The binder covers a mostly helical surface of the transcriptional repressor NrdR, where a patch of hydrophobic side chains lies beside a cluster of charged ones. It meets this surface mainly with its second and third helices.

Target sequence: MHCPFCNADDTKVIDSRLVGEGFQVRRRRQCVECNERFTTFEVAELIMPNVIKSNKIREPFNEDKLRNGIKRALEKRPVGLDAIEDAITRIKSKIRATGEREIPAKLIGNYVIEELKDLDKVAYIRFASVYFSFHDIEQFSNEIAKLQQK

Starting binder: GDFDFDFDEEELEGMSNEELMALARKIFAKLIVLMKEYYKFYDDDDPDEEAYEELLEEINRLAELIVIIIEILEKRQ

Predicted complex (target, then binder):
Amino acid sequence: MHCPFCNADDTKVIDSRLVGEGFQVRRRRQCVECNERFTTFEVAELIMPNVIKSNKIREPFNEDKLRNGIKRALEKRPVGLDAIEDAITRIKSKIRATGEREIPAKLIGNYVIEELKDLDKVAYIRFASVYFSFHDIEQFSNEIAKLQQK
Amino acid sequence: GDFDFDFDEEELEGMSNEELMALARKIFAKLIVLMKEYYKFYDDDDPDEEAYEELLEEINRLAELIVIIIEILEKRQ
Repeated sequence: MHCPFCNADDTKVIDSRLVGEGFQVRRRRQCVECNERFTTFEVAELIMPNVIKSNKIREPFNEDKLRNGIKRALEKRPVGLDAIEDAITRIKSKIRATGEREIPAKLIGNYVIEELKDLDKVAYIRFASVYFSFHDIEQFSNEIAKLQQK
Repeated sequence: GDFDFDFDEEELEGMSNEELMALARKIFAKLIVLMKEYYKFYDDDDPDEEAYEELLEEINRLAELIVIIIEILEKRQ
């Protein structure tokens, strides 16, 4: 890797650590020419699928939209930002694991529901009331039954 | 609560399973309405902060009642 200070061709790694729950590698590097030290991060560059809305319009995956939806469900709930970011990381991993180029928005909502069940049952109920389009009492009865299984 | 669905755990424990399920459905229907109002406030740049806080407190109260009902039904199995 080139040095960002003097453009020398070679820098050496002097330390490496797993960060971000093991999904990132933080490295300390030192230039062999100018001895300047700097930090780099390695992450997997993964393509997220497009999202198919209920009206059949397609849009790119938007992590900020996902984050804001989860934060709304957790407003005034005792759940920290680290737990929210971990949940987002797990959801993104499940989306990528489908191997699909396009996924329905409903599938993302199902992953959010699963995460909220473990994070905060009140937030889970709040999100469910918006997500499942509750003309359907059967869907509500099914959600109650799912809580009873734990 | 100063009106709808003002129950404590003891009152809920005294209800039959059928009464609890019927109550949970009614609470959930109300919660749907309140959550729609909450999303309007959440997207507002300058909301009435007191109304926003009161709405969120009521939402959490109703959602907690549903959780309590579910826990009662689980214990009765």

The structures and binding outcomes described here all come from computation, not measurement. Each round edits the current lead, which begins as the starting binder.

## Round 1

My read on L56I with E74Q: probably no real difference in predicted affinity, so the lead stays. Binder Ile56 rests against target Glu75 and Lys76 just as leucine does. Gln74 adds a hydrogen bond to the backbone of target Leu147, while binder Tyr38 loses one to the backbone of target Arg72.

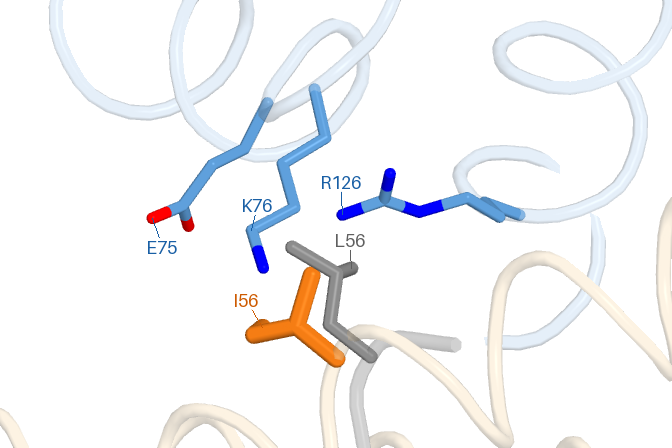
L56I near target Glu75 and Lys76, with the old side chain gray, the new one orange and target residues blue. Dashes in these pictures mark polar contacts in a single prediction; a bond that most other predictions lack is treated as absent in the text.

## Round 2

Introducing A63G, E64R and E74W lowers predicted affinity. Glycine gives up most of binder Ala63's packing against target Val122 and Ile125, and Arg64 replaces a salt bridge to target Arg77 with a like charge nearby. Either could outweigh Trp74's new contact with target Gln148.

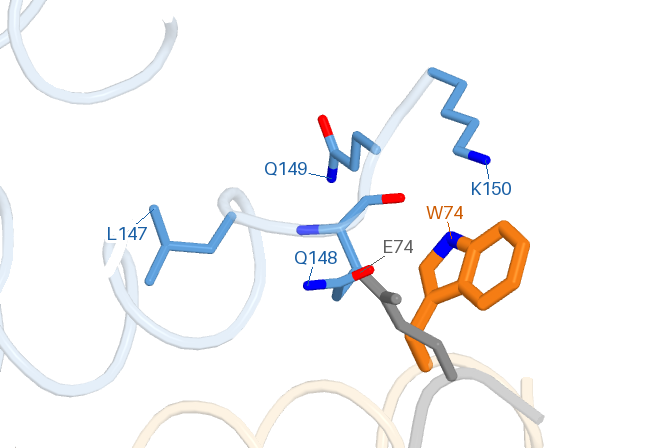
E74W near target Leu147 and Gln148.

## Round 3

With F28M, Y38H and Y39F, predicted affinity is lost. Binder Met28 keeps target Ser129 and Phe140 and reaches Phe134, but leaves Ala128. His38 and Phe39 both let go of target Arg72. The hydrophobic patch and the charged cluster are both affected, so the cause is unclear.

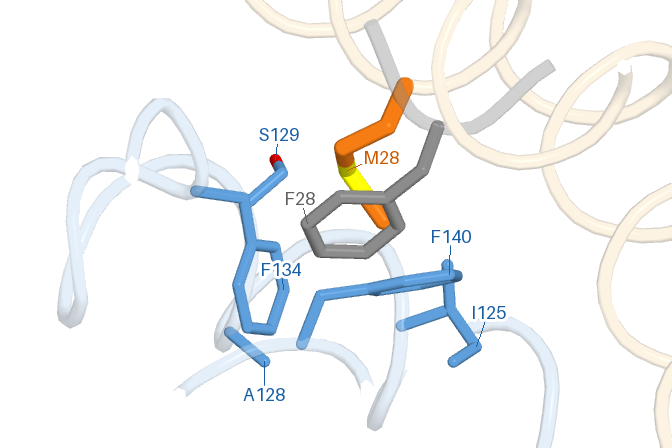
F28M near target Ala128, Ser129, Phe134 and Phe140.

## Round 4

Between the current lead and the I32L, Y39F, V67M variant, the lead is predicted to bind far better. The variant has no reliable placement to inspect. In the lead, binder Ile32 meets target Ser129 and Phe134, and Val67 meets Lys121 and Val122; these sites may prefer their beta-branched shapes.

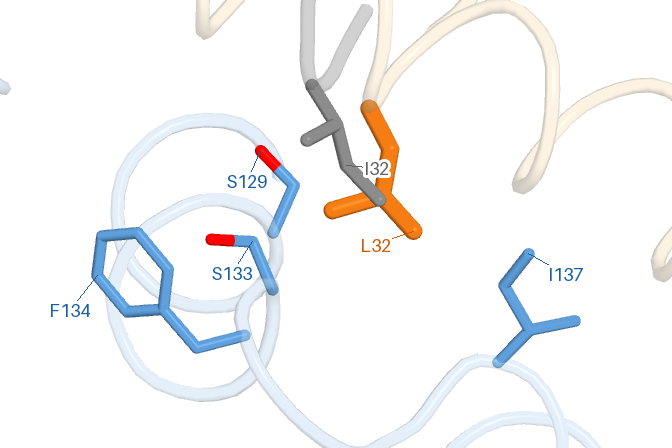
I32L near target Ser129 and Phe134.

## Round 5

Flag on F28H, L31Q and I70L: a large predicted affinity loss. No trustworthy binding arrangement emerges. Binder Phe28 and Leu31 both lie against target Ser129 in the lead, and making this greasy face polar plausibly hurts. Leu70 also reshapes a side chain that meets target Leu147.

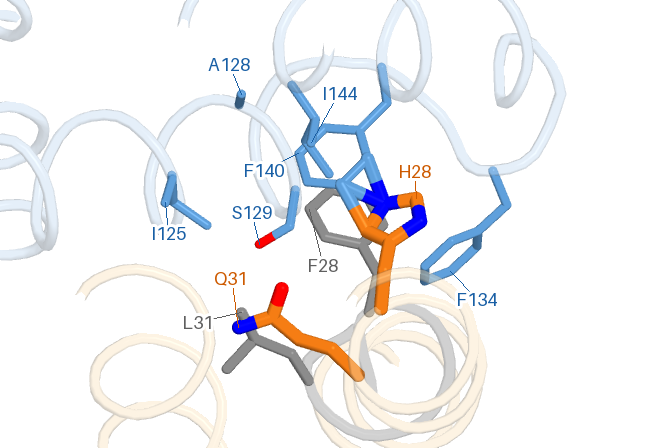
F28H and L31Q near target Ala128, Ser129 and Phe140.

## Round 6

My read on M21W, A63E and E64Q: probably a large drop in predicted affinity. The modelled complex is too uncertain to read. Glu63 would bring charge against hydrophobic target Val122 and Ile125, Trp21 adds bulk by target Ile144, and Gln64 cannot form a salt bridge with target Arg77.

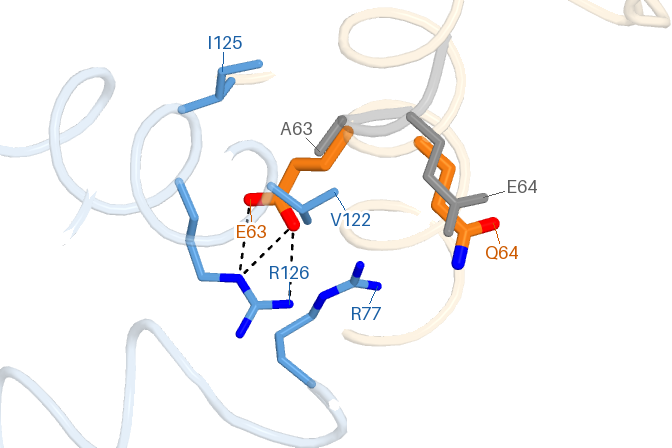
A63E and E64Q near target Arg77, Val122 and Ile125.

## Round 7

Introducing M21I, Y38E and E64A keeps predicted affinity about level, and the lead stands. Binder Ile21 extends from target Ile144 to Ala145 and Gln148, and Glu38 trades target Arg72 for a salt bridge with Arg126. Ala64 forfeits the bridge to target Arg77, which is evidently dispensable in this combination.

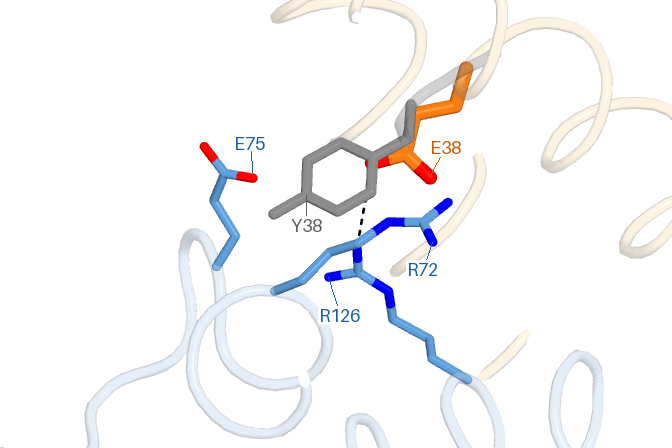
Y38E near target Arg72 and Arg126.

## Round 8

E53D, N60R and Q77E together cost predicted affinity. Binder Asp53 gains a salt bridge to target Lys76, and Glu77 settles against target Gln148. However, Arg60 loses asparagine's hydrogen bond to target Arg126, and binder Glu64 parts from target Arg77. Adding positive charge beside these arginines may be the problem.

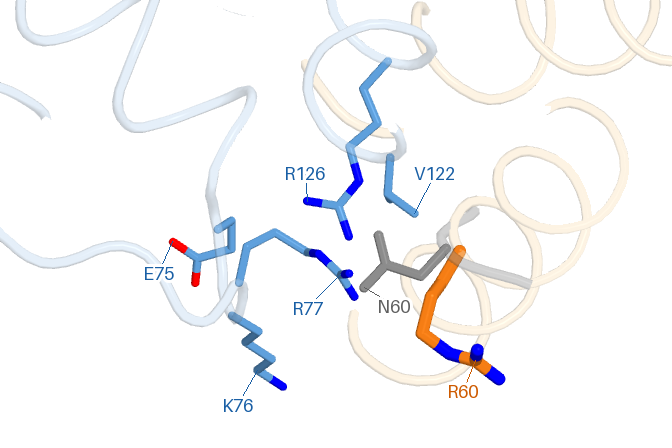
N60R near target Arg77 and Arg126.

## Round 9

Of the current lead and the F28H, Y39K, I70M variant, the lead is the better predicted binder. The variant's position is uncertain. His28 again puts a polar ring by target Phe140, Lys39 would face the like charge of target Arg72, and Met70 alters the side chain by target Leu147. Their effects cannot be separated.

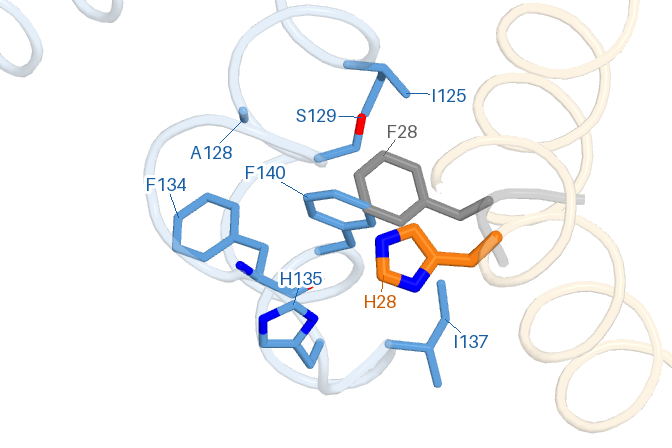
F28H near target Ala128, Ser129 and Phe140.

## Round 10

Flag on R25F, F28L and A63L: a predicted affinity loss. The binder shifts on the target. Phe25 meets target Ile137, Leu28 keeps target Phe140 but leaves Ala128 and Ser129, and Leu63 extends to target Arg126. Shrinking one central side chain while enlarging another may unseat the helices.

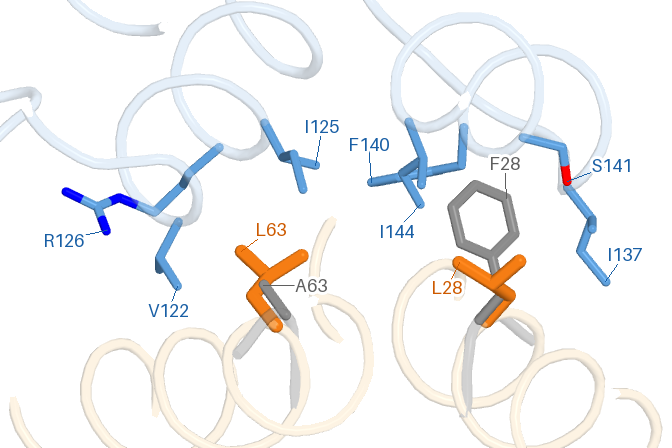
F28L and A63L near target Ile125 and Phe140, with the old binder laid onto the new pose.

## Round 11

My read on Y38F, Y42F and D43E: predicted affinity probably holds, leaving the lead unchanged. Binder Phe38 moves from target Arg72 to Glu75, Phe42 still leans on Arg72, and position 43 has no lasting contact either way. Neither tyrosine hydroxyl appears essential.

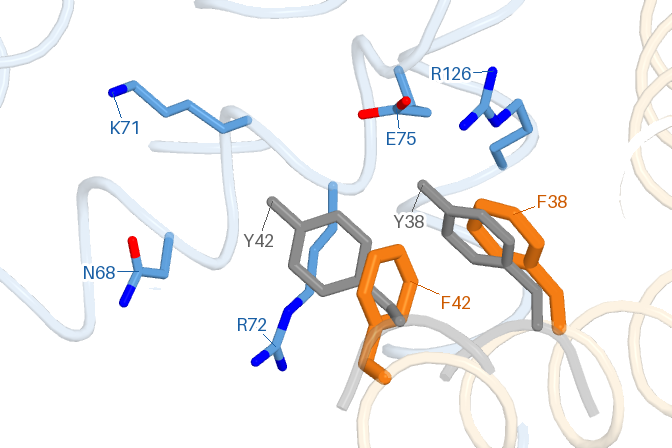
Y38F and Y42F near target Arg72 and Glu75.

## Round 12

Introducing Y38V and E53Q leaves predicted affinity much the same, so neither is kept. Binder Val38 loses steady contact with the target, while Gln53 hydrogen-bonds to target Lys76 and binder Glu57 forms a salt bridge with it. These gains may compensate, or position 38 may simply matter little.

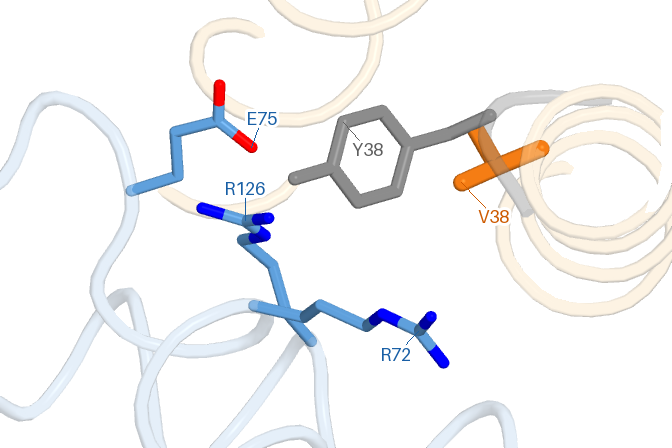
Y38V near target Arg72 and Glu75.

## Round 13

As a result of E53Q and V67W, predicted affinity falls. Binder Gln53 repeats the hydrogen bond to target Lys76 seen in the level round 12, so suspicion falls on Trp67. It keeps target Lys121 but loses Val122, perhaps being too bulky for valine's place.

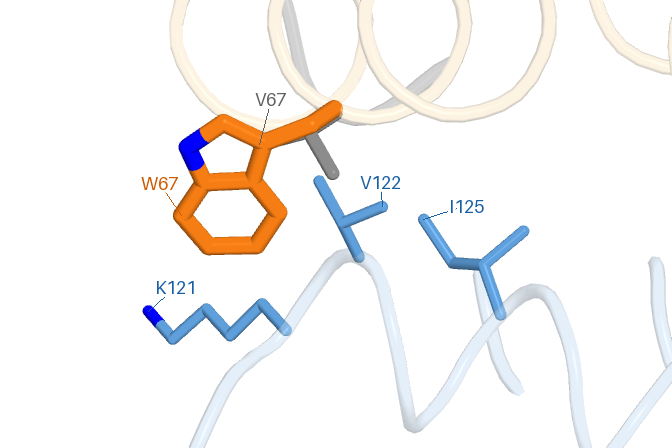
V67W near target Lys121 and Val122.

## Round 14

Set against the Y39W, A63I variant, the current lead is predicted to bind far better. The variant finds no convincing placement. Both edits add bulk, at binder position 39 beside target Arg72 and Val130 and at 63 beside target Val122 and Ile125, so crowding is plausible.

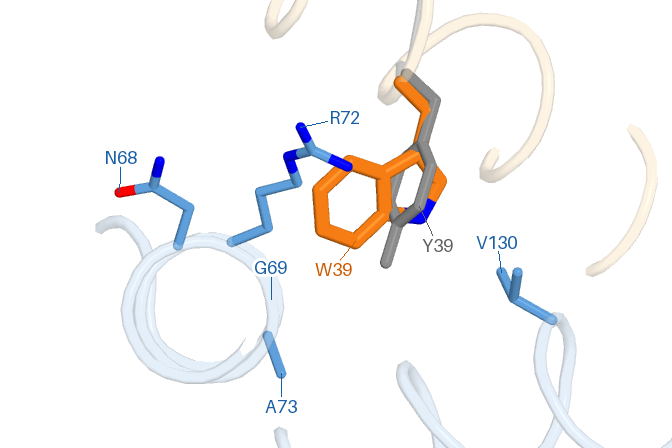
Y39W near target Arg72 and Val130, with the variant laid onto the earlier design's pose.

## Round 15

Flag on A29I, M35E and Y42F: a predicted affinity gain, and all three enter the lead. Binder Ile29 reaches target Phe134 and Ile137, where alanine has no steady contact. Glu35 turns methionine's packing on target Arg126 into a salt bridge while keeping Val130. Phe42 stays on target Arg72. Added hydrophobic contact and charge pairing are the likely contributors, though neither is isolated.

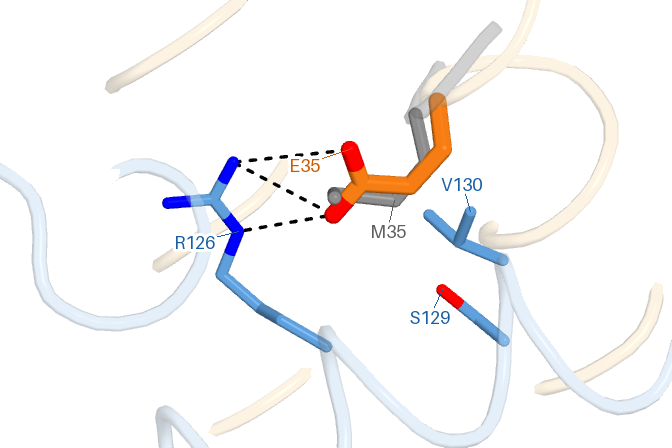
M35E near target Arg126 and Val130.

## Round 16

My read on Y39Q with I66V: probably a gain in predicted affinity, making this the current lead. Binder Gln39 gives up target Val130 but hydrogen-bonds to Arg72, as its amide oxygen is well suited to do. The smaller Val66 keeps target Ile125 and adds Phe140, and binder Phe28 now reaches Ile125 too, suggesting a closer fit.

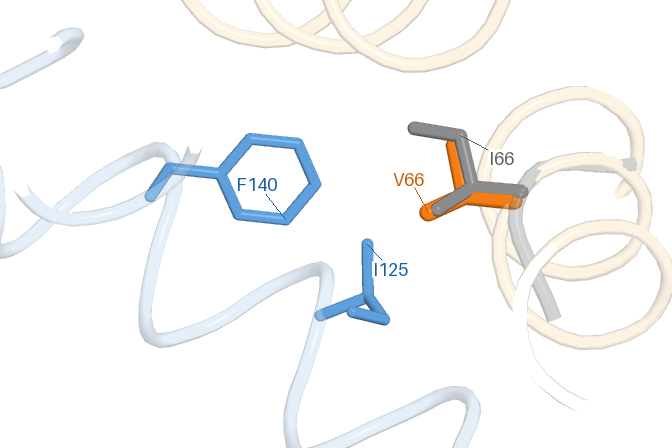
I66V near target Ile125 and Phe140.

## Round 17

Introducing R25W, I59D and Q77D sharply lowers predicted affinity. In the current lead, binder Arg25 forms a salt bridge with target Glu138 and a hydrogen bond with Ser141; tryptophan exchanges both for packing around Phe134 and Phe140. Asp77 loses glutamine's hydrogen bond to the backbone of target Leu147. Asp59's new salt bridge with target Arg126 apparently cannot compensate.

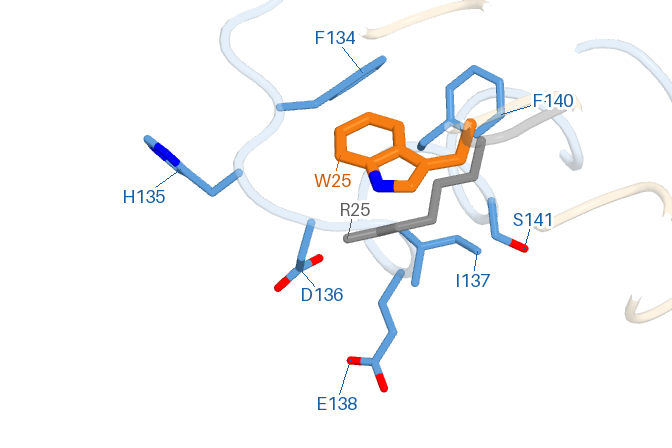
R25W near target Phe134, Glu138 and Ser141.

## Round 18

With E57D, I70M and L73I, predicted affinity is gained, and the lead takes all three. Binder Asp57 forms a salt bridge with target Lys76, which the lead's glutamate does not. Met70 keeps target Leu147 but leaves Ile144, and Ile73 moves from target Gln148 to the more hydrophobic Leu147. I70M also appears in round 9, whose loss may therefore owe more to the other edits.

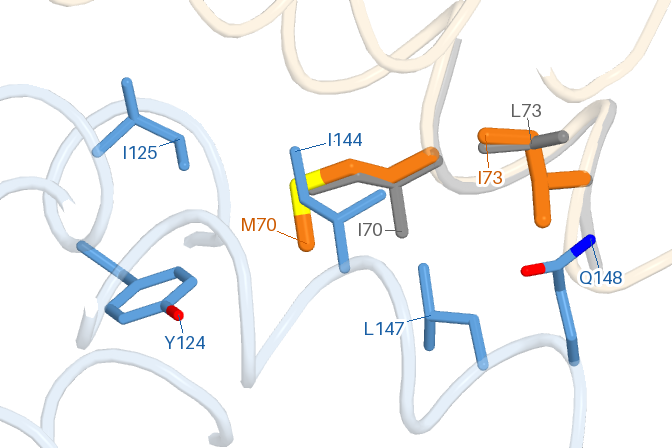
I70M and L73I near target Ile144, Leu147 and Gln148.

## Round 19

Between the current lead and the M21I, I59L variant, neither is predicted to bind clearly better, so the lead remains. Binder Ile21 keeps target Ile144 but drops Ala145, and Leu59 lies against target Arg126 as isoleucine does. Both sites seem to accept similar hydrophobic side chains.

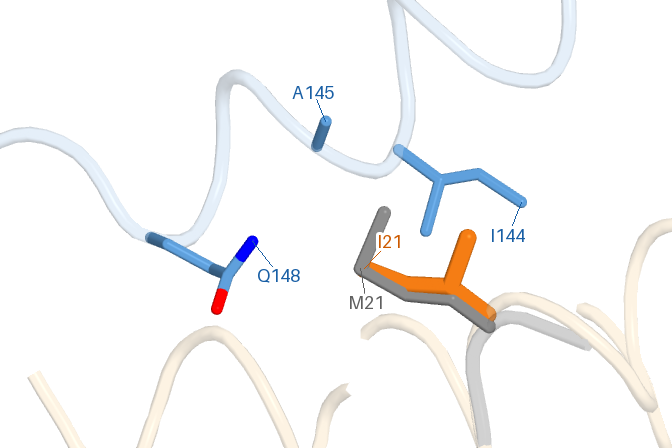
M21I near target Ile144 and Ala145.

## The resulting design

The best design is the round 18 lead, carrying A29I, M35E, Y39Q, Y42F, E57D, I66V, I70M and L73I. It has a confidently modelled interface and is predicted to bind far better than the start.

Final binder: GDFDFDFDEEELEGMSNEELMALARKIFIKLIVLEKEYQKFFDDDDPDEEAYEELLDEINRLAELVVIIMEIIEKRQ

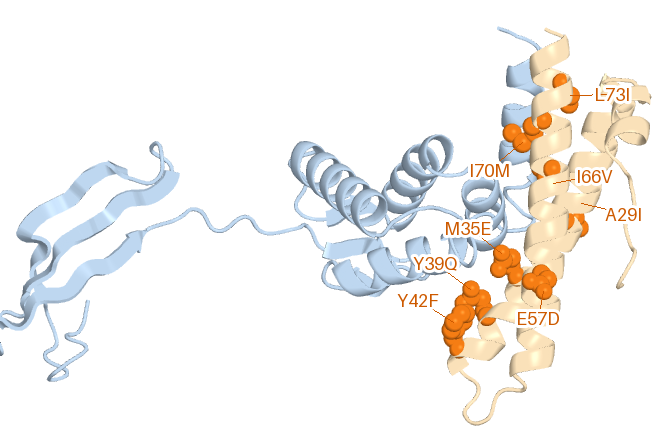
The final complex, with the target pale blue, the binder pale orange and side chains that differ from the start as orange spheres.

## What this target wants

The predictions favor a closely fitted hydrophobic center: binder Phe28, Ile29, Ile32 and Val66 over target Ile125, Ser129, Phe134, Ile137 and Phe140. Small Ala63 and compact Val67 suit the surface around target Val122 and Ile125, while nonpolar side chains at binder 21, 70 and 73 cover target Ile144 and Leu147.

Around that center, they favor complementary polar groups: binder Glu35 for target Arg126, Gln39 for Arg72, acids at 53 and 57 for Lys76, and Arg25 for Glu138 and Ser141. Binder position 38 tolerates several kinds of side chain.

They disfavor replacing binder Phe28 or Ala63, enlarging Val67, and placing positive charge beside the target's arginines. Because every round combines edits, these preferences for individual positions remain inferences.